# A minibinder against a Rhodobacterales thioesterase

Target thioesterase: MNDIYLSPEMEIKPDWIDLNGHLNMAYYGVLFDTGVDEACKLVGLGWDYTSGGTHTTYSAEFRIRYVRELHLGDRVRASFRLLDVGPKAYHFCQELIHTDGWVAATGEGISLHIDRSGPRVAPYPTEIKARLDERLRADSAHPVPDWVGTPMRIRK

Starting minibinder, 77 residues: SMAEFEREFKKLMRRFVKLVKEFKKAPPEEKEEILRQMEEVLKQIQELNKKNGVPEDKYLWEYFYKQIKEAREEVAQ

Modelled complex:
């Protein structure tokens, strides 16, 4: 059984903490982004790919749900799983998981494959698309989280 | 001003965290001096808060005191 990918541990840096002792909301994005960078190595979309060629990936959308505060000294890992893969883009979700096991935040986003020469959205190379499809199949064996795709609303 | 307080507080907090990392990496014979520096920085943070009438935040100060306690325990063996 293939497990959901989990990044190496990441630490909360002092510059990210406000005077109330909480991780500033913007820096959750840094943790998620670092997690995506780590996960992308598995499918050939890591730094070697983006630095060595004419193509890269752009974030088209990313939504963060803040579940529980993070503080100085906390450490987290970012999960990464594919929800869908097309010829030029993928849909994914993440959790930021504290080392004590609780979820600090959830993320959901869309990544585009980009030809820098346009710039324009471009198809994945065949071998990368094959790796994305394989990972999607493995990740699809797990139930889709109930927070994926939910609309924003307030409780009344 | 509160802006000056925040700038100085962040500067001292960065120095404290750097010393914690140095402490963890240091050979045993160097740890006592690093601990002394950690304690001095924490004292400066306490004085800064006091001077500006800013109460000690629960989560930040729990972190600071925990690091000092653990470092003292390690040096004391």
């Amino acid at each position: 059984m293939n497990d959901i990918y989990l990044s190496p541990e990441m630490e909360i840096k002092p510059d990210w903490i406000d005077l109330n002792g909480h991780l500033n909301m913007a820096y959750y994005g840094v943790l998620f982004d670092t997690g995506v960078d780590e996960a992308c190595k598995l499918v050939g979309l890591g730094w070697d790919y983006t630095s060595g060629g004419t193509h890269t990936t752009y974030s088209a959308e990313f939504r963060i749900r803040y579940v529980r505060e993070l503080h100085l000294g906390d450490r987290v890992r970012a999960s990464f799983r594919l929800l869908d893969v097309g010829p030029k883009a993928y849909h994914f979700c993440q959790e930021l998981i504290h080392t004590d096991g609780w979820v600090a935040a959830t993320g959901e986003g869309i990544s585009l494959h980009i030809d820098r020469s346009g710039p324009r959205v471009a198809p994945y190379p065949t071998e990368i698309k094959a790796r994305l499809d394989e990972r999607l199949r493995a990740d699809s064996a797990h139930p889709v989280p109930d927070w994926v795709g939910t609309p924003m609303r307030i409780r009344k | 001003s509160m802006a000056e307080f925040e700038r100085e507080f962040k500067k001292l907090m960065r120095r404290f965290v750097k010393l914690v990392k140095e402490f963890k990496k240091a050979p045993p014979e160097e740890k006592e001096e690093i601990l002394r520096q950690m304690e001095e920085v924490l004292k400066q943070i306490q004085e800064l808060n006091k001077k500006n009438g800013v109460p000690e935040d629960k989560y930040l100060w729990e972190y600071f005191y925990k690091q000092i306690k653990e470092a003292r325990e390690e040096v004391a063996q």

The site consisted mostly of target loops, with Pro14 and Asp15 in a helical segment. Binder helix 1 lay against the target's Leu19, Pro14 and Leu72, hydrogen-bonded to the Ile17 backbone, and formed salt bridges with Asp15 and Glu11. A binder loop met target Asn20, while helix 3 covered target Gly21, His22 and His71 through Gly73.

All structures, and every gain, loss or lack of change described here, were estimated by computation rather than measured. Each variant carried substitutions in the binder and was built on and compared with the reference, meaning the best design up to that point.

## The target's Pro14 and Leu72 patch

The first variant combined V17G and Y59I. Binder Val17 had rested on target Pro14 and Leu72, and binder Tyr59 on target His22 and His71. The variant scored below the reference and gave no reliable binding pose. Glycine removes a nonpolar side chain and tends to destabilize helices, which may have mattered, but the two substitutions could not be judged separately.

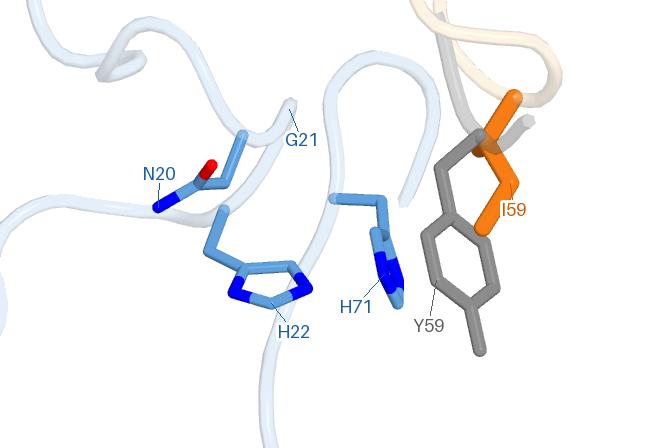
Y59I beside target Asn20, Gly21, His22 and His71, with the old side chain in gray, the new one in orange and target residues in blue. Only one of the repeated predictions is pictured each time, with dashes for its possible hydrogen bonds; a bond that most other predictions lack is treated as absent in the text.

V17K alone put lysine in place of the valine touching target Pro14 and Leu72. Predicted affinity decreased, and the binder could not be placed with confidence. A long, charged side chain probably suited this nonpolar patch poorly.

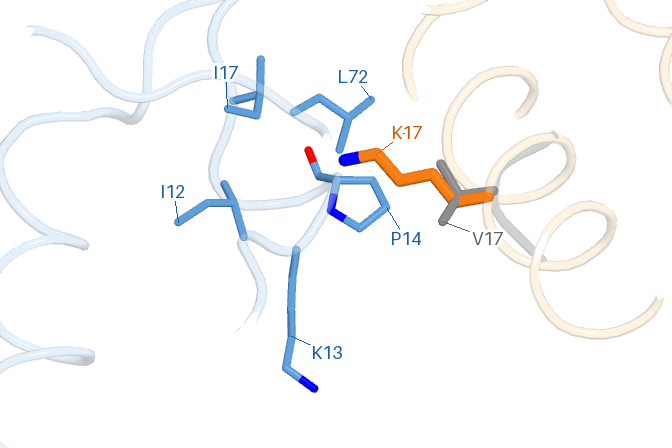
V17K laid onto the earlier design's pose, near target Lys13, Pro14, Ile17 and Leu72.

## The target's Leu19, Glu11 and histidines

E6W introduced a large aromatic residue where binder Glu6 had leaned on target Leu19. The variant scored about level with the reference and was not kept. Trp6 reached target Asp18 as well as Leu19, and binder Leu60 picked up target Ile17. However, binder Phe5 and Phe9 left Leu19, binder Asp57 left target Asn20, and binder Lys21 came near the like-charged target Lys13. The gains and losses may have cancelled.

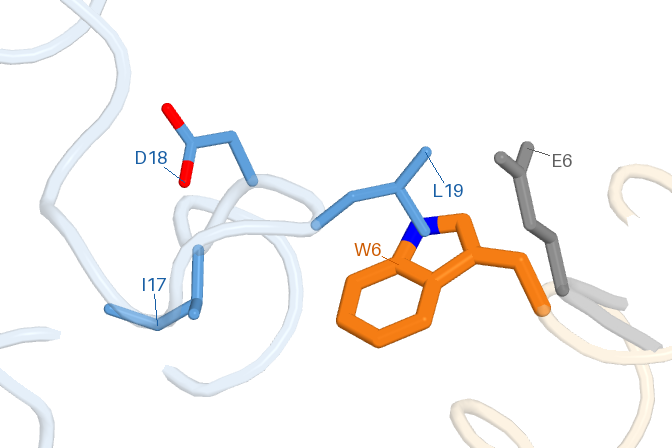
E6W beside target Ile17, Asp18 and Leu19.

E6L and Y59Q together replaced the glutamate on target Leu19 and the tyrosine on target His22 and His71. The pair underperformed in silico, leaving no dependable pose to inspect. Since position 6 had tolerated tryptophan, glutamine at the histidines was a plausible cause, though it was not isolated.

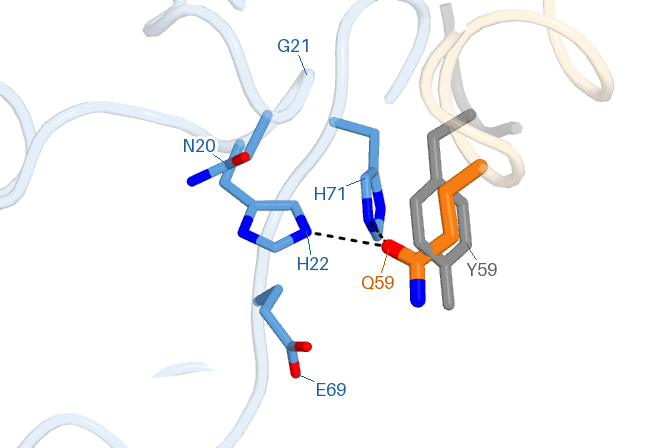
Y59Q near target Asn20, Gly21, His22, Glu69 and His71.

K21Q neutralized the binder lysine that had formed a salt bridge with target Glu11. Predicted affinity was essentially unchanged, so the reference stood. Gln21 only grazed Glu11, and binder Lys10 lost its hydrogen bond to the target Ile17 backbone. The salt bridge apparently contributed little, as is common when water competes for the charges.

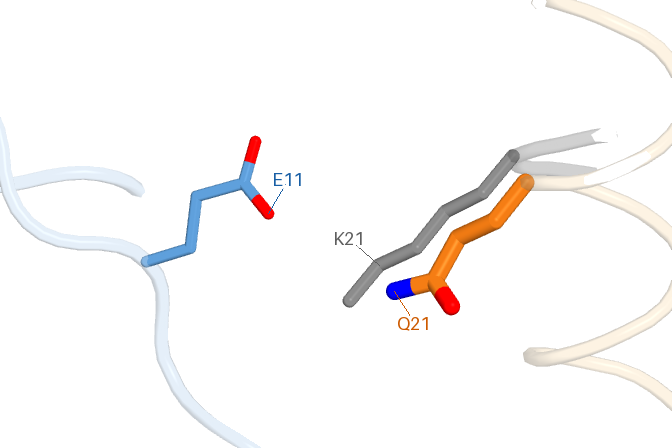
K21Q opposite target Glu11.

The next variant carried F9M and K21Y, changing the phenylalanine on target Leu19 and the lysine paired with target Glu11. It was expected to be a weaker binder, and its placement was uncertain. Losing the salt bridge seemed an insufficient explanation after K21Q, so the tyrosine's bulk or the methionine's fit may have been responsible.

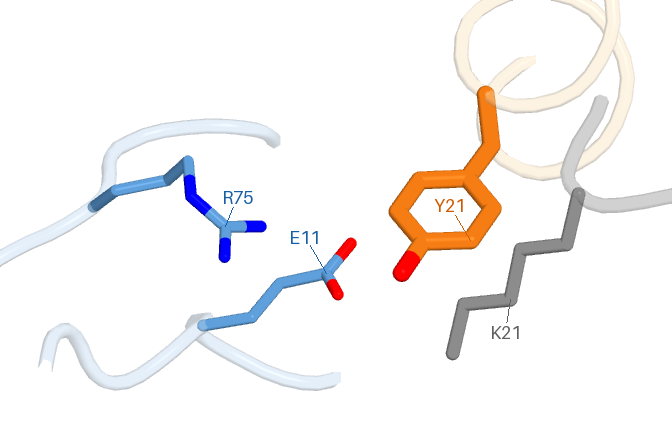
K21Y near target Glu11 and Arg75.

E6D shortened the acidic side chain touching target Leu19, while Y59L put leucine where tyrosine had met target His22 and His71. This combination scored below the reference, without a convincing bound arrangement. Aspartate is less favorable in helices than glutamate, and leucine may have fitted the histidines poorly, but neither explanation could be checked.

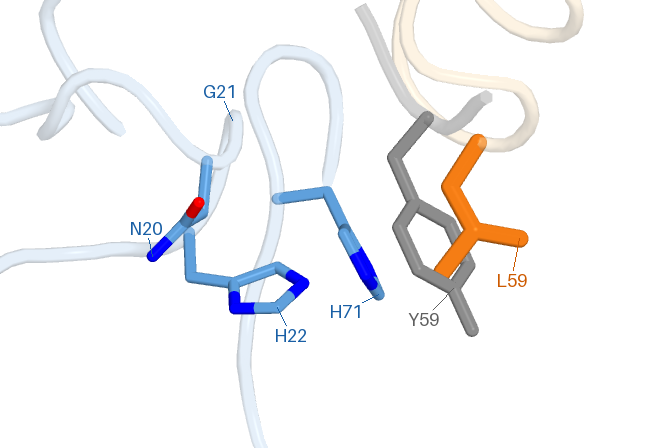
Y59L beside target Asn20, Gly21, His22 and His71.

E6D was also combined with F9W, altering two binder residues that had both contacted target Leu19. Predicted affinity decreased, and no trustworthy pose emerged. Both variants containing Asp6 had lost ground, consistent with a cost to helix 1, although the larger ring at position 9 could also have crowded the target loop.

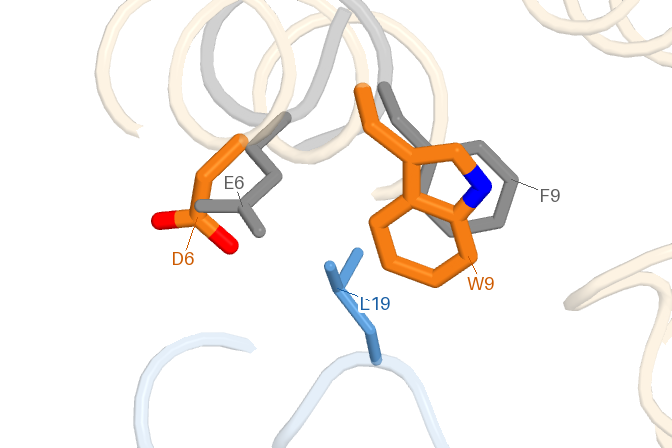
F9W and E6D next to target Leu19.

Y59F removed only the hydroxyl from the ring lying against target His22 and His71. The variant performed about as well as the reference in silico and was not adopted. Phe59 kept both histidine contacts, suggesting that the hydroxyl was dispensable. Elsewhere, binder Lys10 moved its hydrogen bond from the backbone of target Ile17 to that of Asp15, and binder Phe9 lost touch with target Leu19.

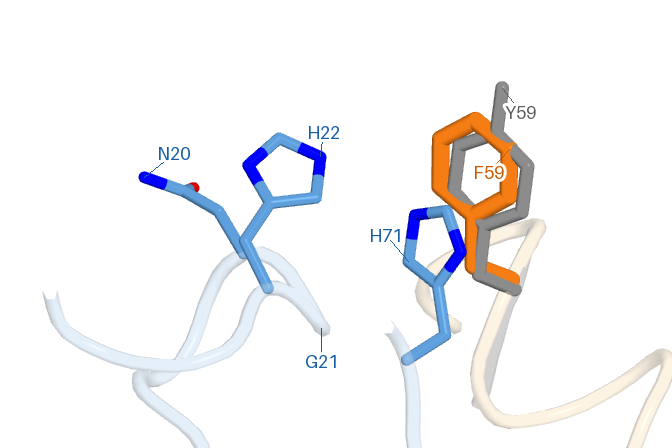
Y59F beside target Asn20, Gly21, His22 and His71.

## The target segment from Pro14 to Gly21

F9R and D57N were introduced together. Binder Phe9 had rested on target Leu19, and Asp57, in the binder loop, on target Asn20. The variant outperformed the starting design in silico and became the reference. Arg9 still lay against Leu19 and also hydrogen-bonded to the target Ile17 backbone, a role that binder Lys10 gave up. Asn57 kept the Asn20 contact and added hydrogen bonds to the backbones of target Leu19 and Asn20.

Nearby, binder Lys10 settled against target Asp15, binder Met13 moved from target Leu72 to Ile17, and binder Leu60 also left Leu72. Arginine and asparagine can donate hydrogen bonds to backbone carbonyls, as phenylalanine and charged aspartate side chains cannot. That probably suited this loop, but the credit belonged to the pair.

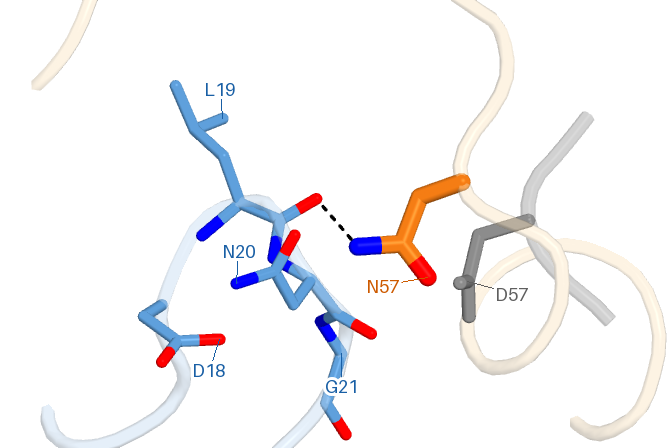
D57N beside target Asp18, Leu19, Asn20 and Gly21.

R14F replaced the arginine that touched target Pro14 and formed a salt bridge with Asp15, and N57Q lengthened the amide bonded to the target Leu19 and Asn20 backbones. Predicted affinity decreased sharply, and the binder had no well-defined position. Phenylalanine cannot pair with an aspartate's charge, and glutamine may have overshot the loop backbone; either or both could have caused the drop.

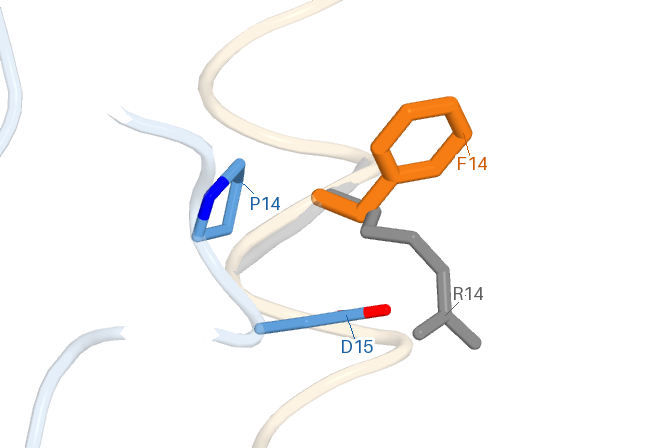
R14F laid onto the earlier design's pose, near target Pro14 and Asp15.

Y59P put proline in place of a tyrosine that, in this reference, contacted target Gly21 and His71. It scored roughly the same, so tyrosine stayed. Pro59 retained His71, and binder Leu60 regained target Leu72. An aromatic ring was evidently not required, and proline may have been tolerated because the position lies near the start of helix 3, where its rigid backbone is more easily accommodated.

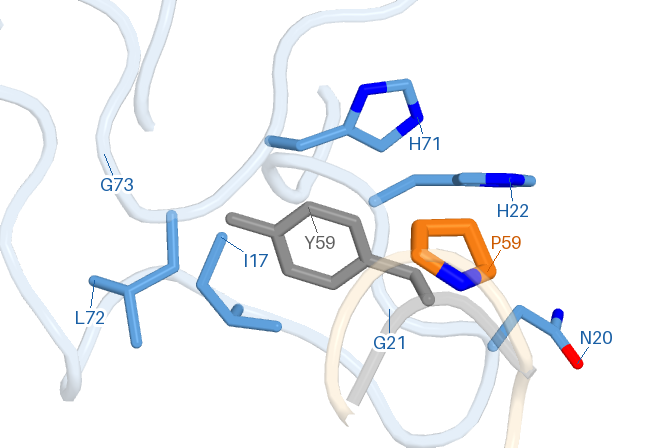
Y59P among target residues including Gly21, His22, His71 and Leu72.

E6K and R14E reversed two charges on helix 1. Binder Glu6 had only brushed target Leu19, whereas binder Arg14 had engaged target Pro14 and Asp15. The variant scored far below the reference and yielded no credible pose. Repulsion between Glu14 and target Asp15 was a likely cause, in keeping with the other large drop that involved Arg14, though an effect of Lys6 could not be excluded.

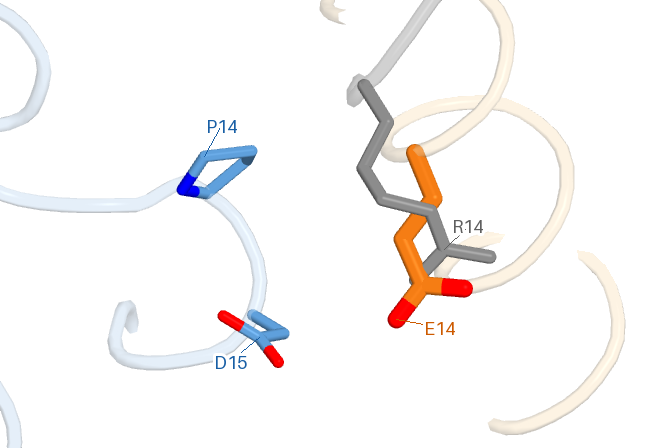
R14E opposite target Pro14 and Asp15.

F5V shrank the side chain resting on target Leu19, and Y59Q exchanged the tyrosine on target Gly21 and His71 for glutamine. Together they were expected to reduce affinity greatly. The modelled complex was too uncertain to show contacts. Valine may have been too short to cover Leu19, but Gln59 had also appeared in an earlier variant that underperformed, so the loss could not be assigned to either one.

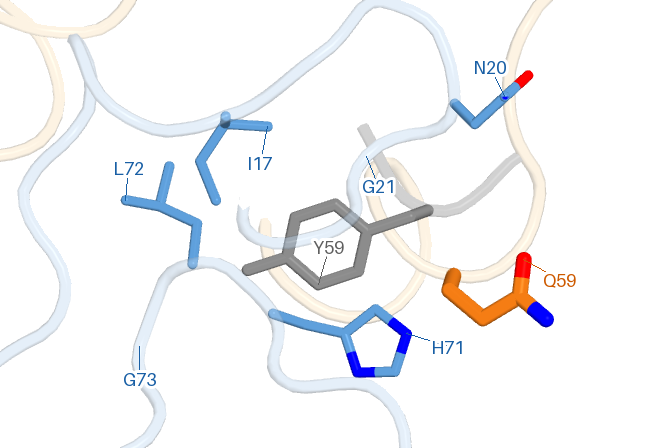
Y59Q near target residues including Asn20, Gly21, His71 and Leu72.

## The surface around target Ile17, His71 and Leu72

M13L exchanged the methionine lying on target Ile17 for leucine. Predicted affinity increased, and the substitution was carried forward. Leu13 made only marginal contact with target Pro14 and Leu72. Binder Tyr59 regained target His22 and binder Leu60 regained Leu72, while binder Asn57 lost its hydrogen bond to the target Leu19 backbone. Leucine's own contacts did not explain the gain; its less flexible side chain may have helped position its neighbors.

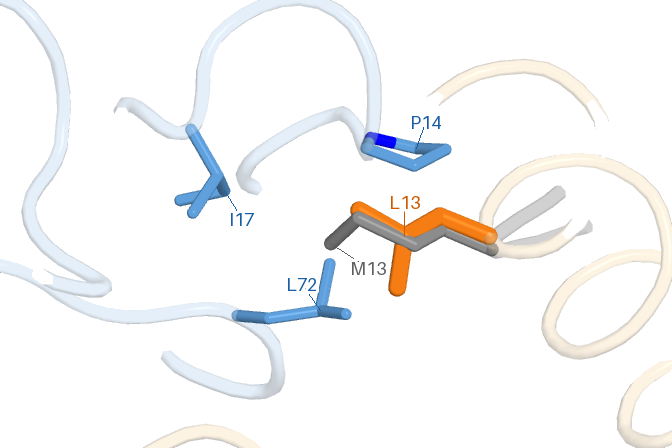
M13L near target Pro14, Ile17 and Leu72.

Y59P was then paired with E70K. Binder Tyr59 had covered target His22 and His71, while binder Glu70 had no consistent target contact. The variant underperformed in silico and was set aside. Pro59 touched both histidines, and Lys70 found no stable partner on the target. Binder Asn57 shifted its hydrogen bond from the backbone of target Asn20 to that of Leu19 and rested against Asn20. These contacts offered no clear explanation. Because proline alone had been neutral in an earlier reference, the charge reversal was the likelier cause.

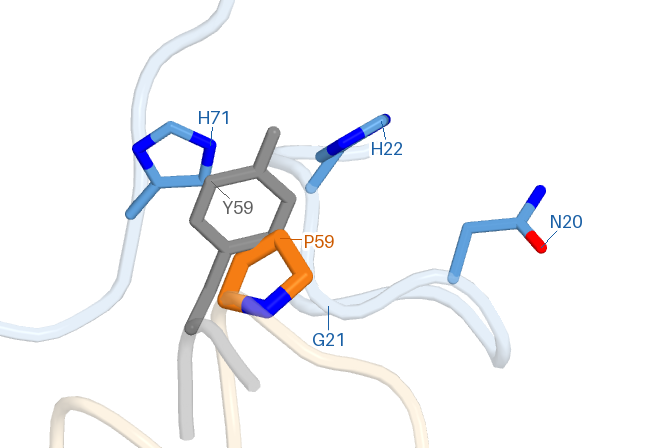
Y59P beside target Asn20, Gly21, His22 and His71.

Another variant joined Y59P with L60T, changing the tyrosine on the two target histidines and the leucine on target Leu72. It scored above the reference, and both substitutions were kept. Pro59 sat against target His71, and Thr60 lightly touched target Ile17 and Gly21. Binder Asn57 again moved its hydrogen bond from Asn20 to the Leu19 backbone, this time lying against both target residues. Two smaller side chains may have let the adjoining binder loop fit more closely. Threonine was never tested alone, so its effect may have depended on the proline.

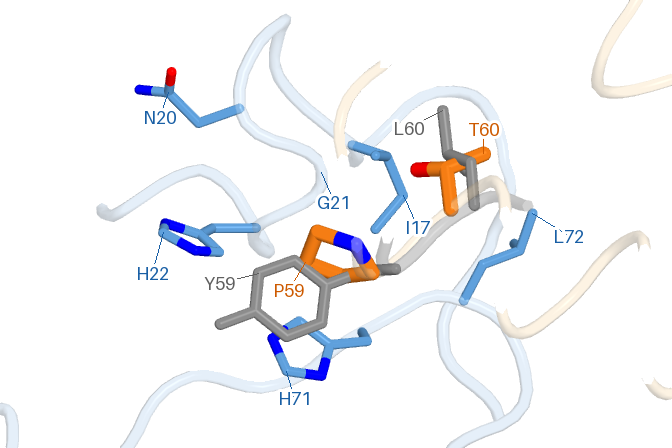
Y59P and L60T near target Ile17, Asn20, Gly21, His22, His71 and Leu72.

## Binder helix 3 beyond the contact surface

E62D and Y65R changed two helix 3 residues, neither of which had made persistent contact with the target. The pair was expected to enhance affinity and entered the reference. Neither new side chain engaged the target steadily, and the only contact change was that binder Asn57 no longer leaned on target Leu19. The interface did not account for the gain, which might have reflected the binder's own conformation or overall charge.

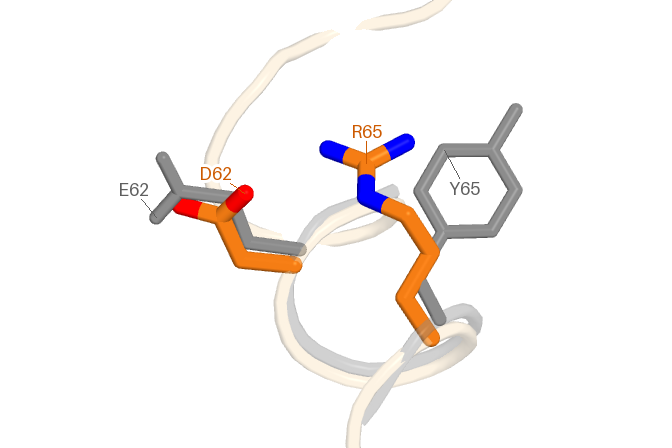
E62D and Y65R on the binder, with no target residue close enough to be drawn.

## The whole interface

The best design overall carried F9R, M13L, D57N, Y59P, L60T, E62D and Y65R. It scored far above the starting design, and its interface was predicted with confidence.

Final minibinder: SMAEFERERKKLLRRFVKLVKEFKKAPPEEKEEILRQMEEVLKQIQELNKKNGVPENKPTWDYFRKQIKEAREEVAQ

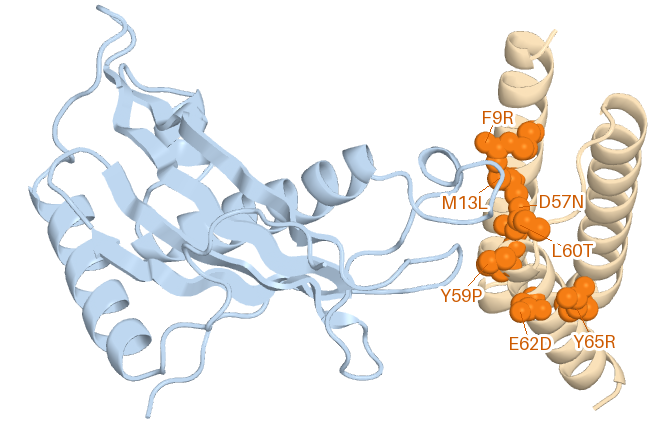
The whole final complex, with the target in pale blue, the binder in pale orange and side chains that differ from the start as orange spheres.

The predictions favored a binder that offered hydrogen bonds to the target's backbone from Asp15 to Asn20. In the final design, binder Arg9 bonded to target Ile17, binder Lys10 to target Asp15, and binder Asn57 to target Leu19. They also favored keeping a positive side chain, binder Arg14, opposite target Asp15, although that evidence came from paired substitutions. The salt bridge between binder Lys21 and target Glu11 appeared less important.

Nonpolar contacts surrounded these bonds. Binder Phe5 and Arg9 covered target Leu19, binder Val17 covered target Pro14 and Leu72, and binder Tyr63, which was never varied, lay on target Leu72 and Gly73. Leucine was preferred to methionine at binder position 13, and the compact Pro59 and Thr60 pair to the original tyrosine and leucine near target His71. Binder Asp62 and Arg65 were favored together, for reasons that remained unclear.

The predictions argued most directly against lysine at binder position 17. The largest predicted losses came from R14F with N57Q, E6K with R14E, and F5V with Y59Q. Binder Gly17, Asp6, Lys70, Met9 with Tyr21, and isoleucine, leucine or glutamine at position 59 also warranted caution, having appeared only in combinations that underperformed in silico.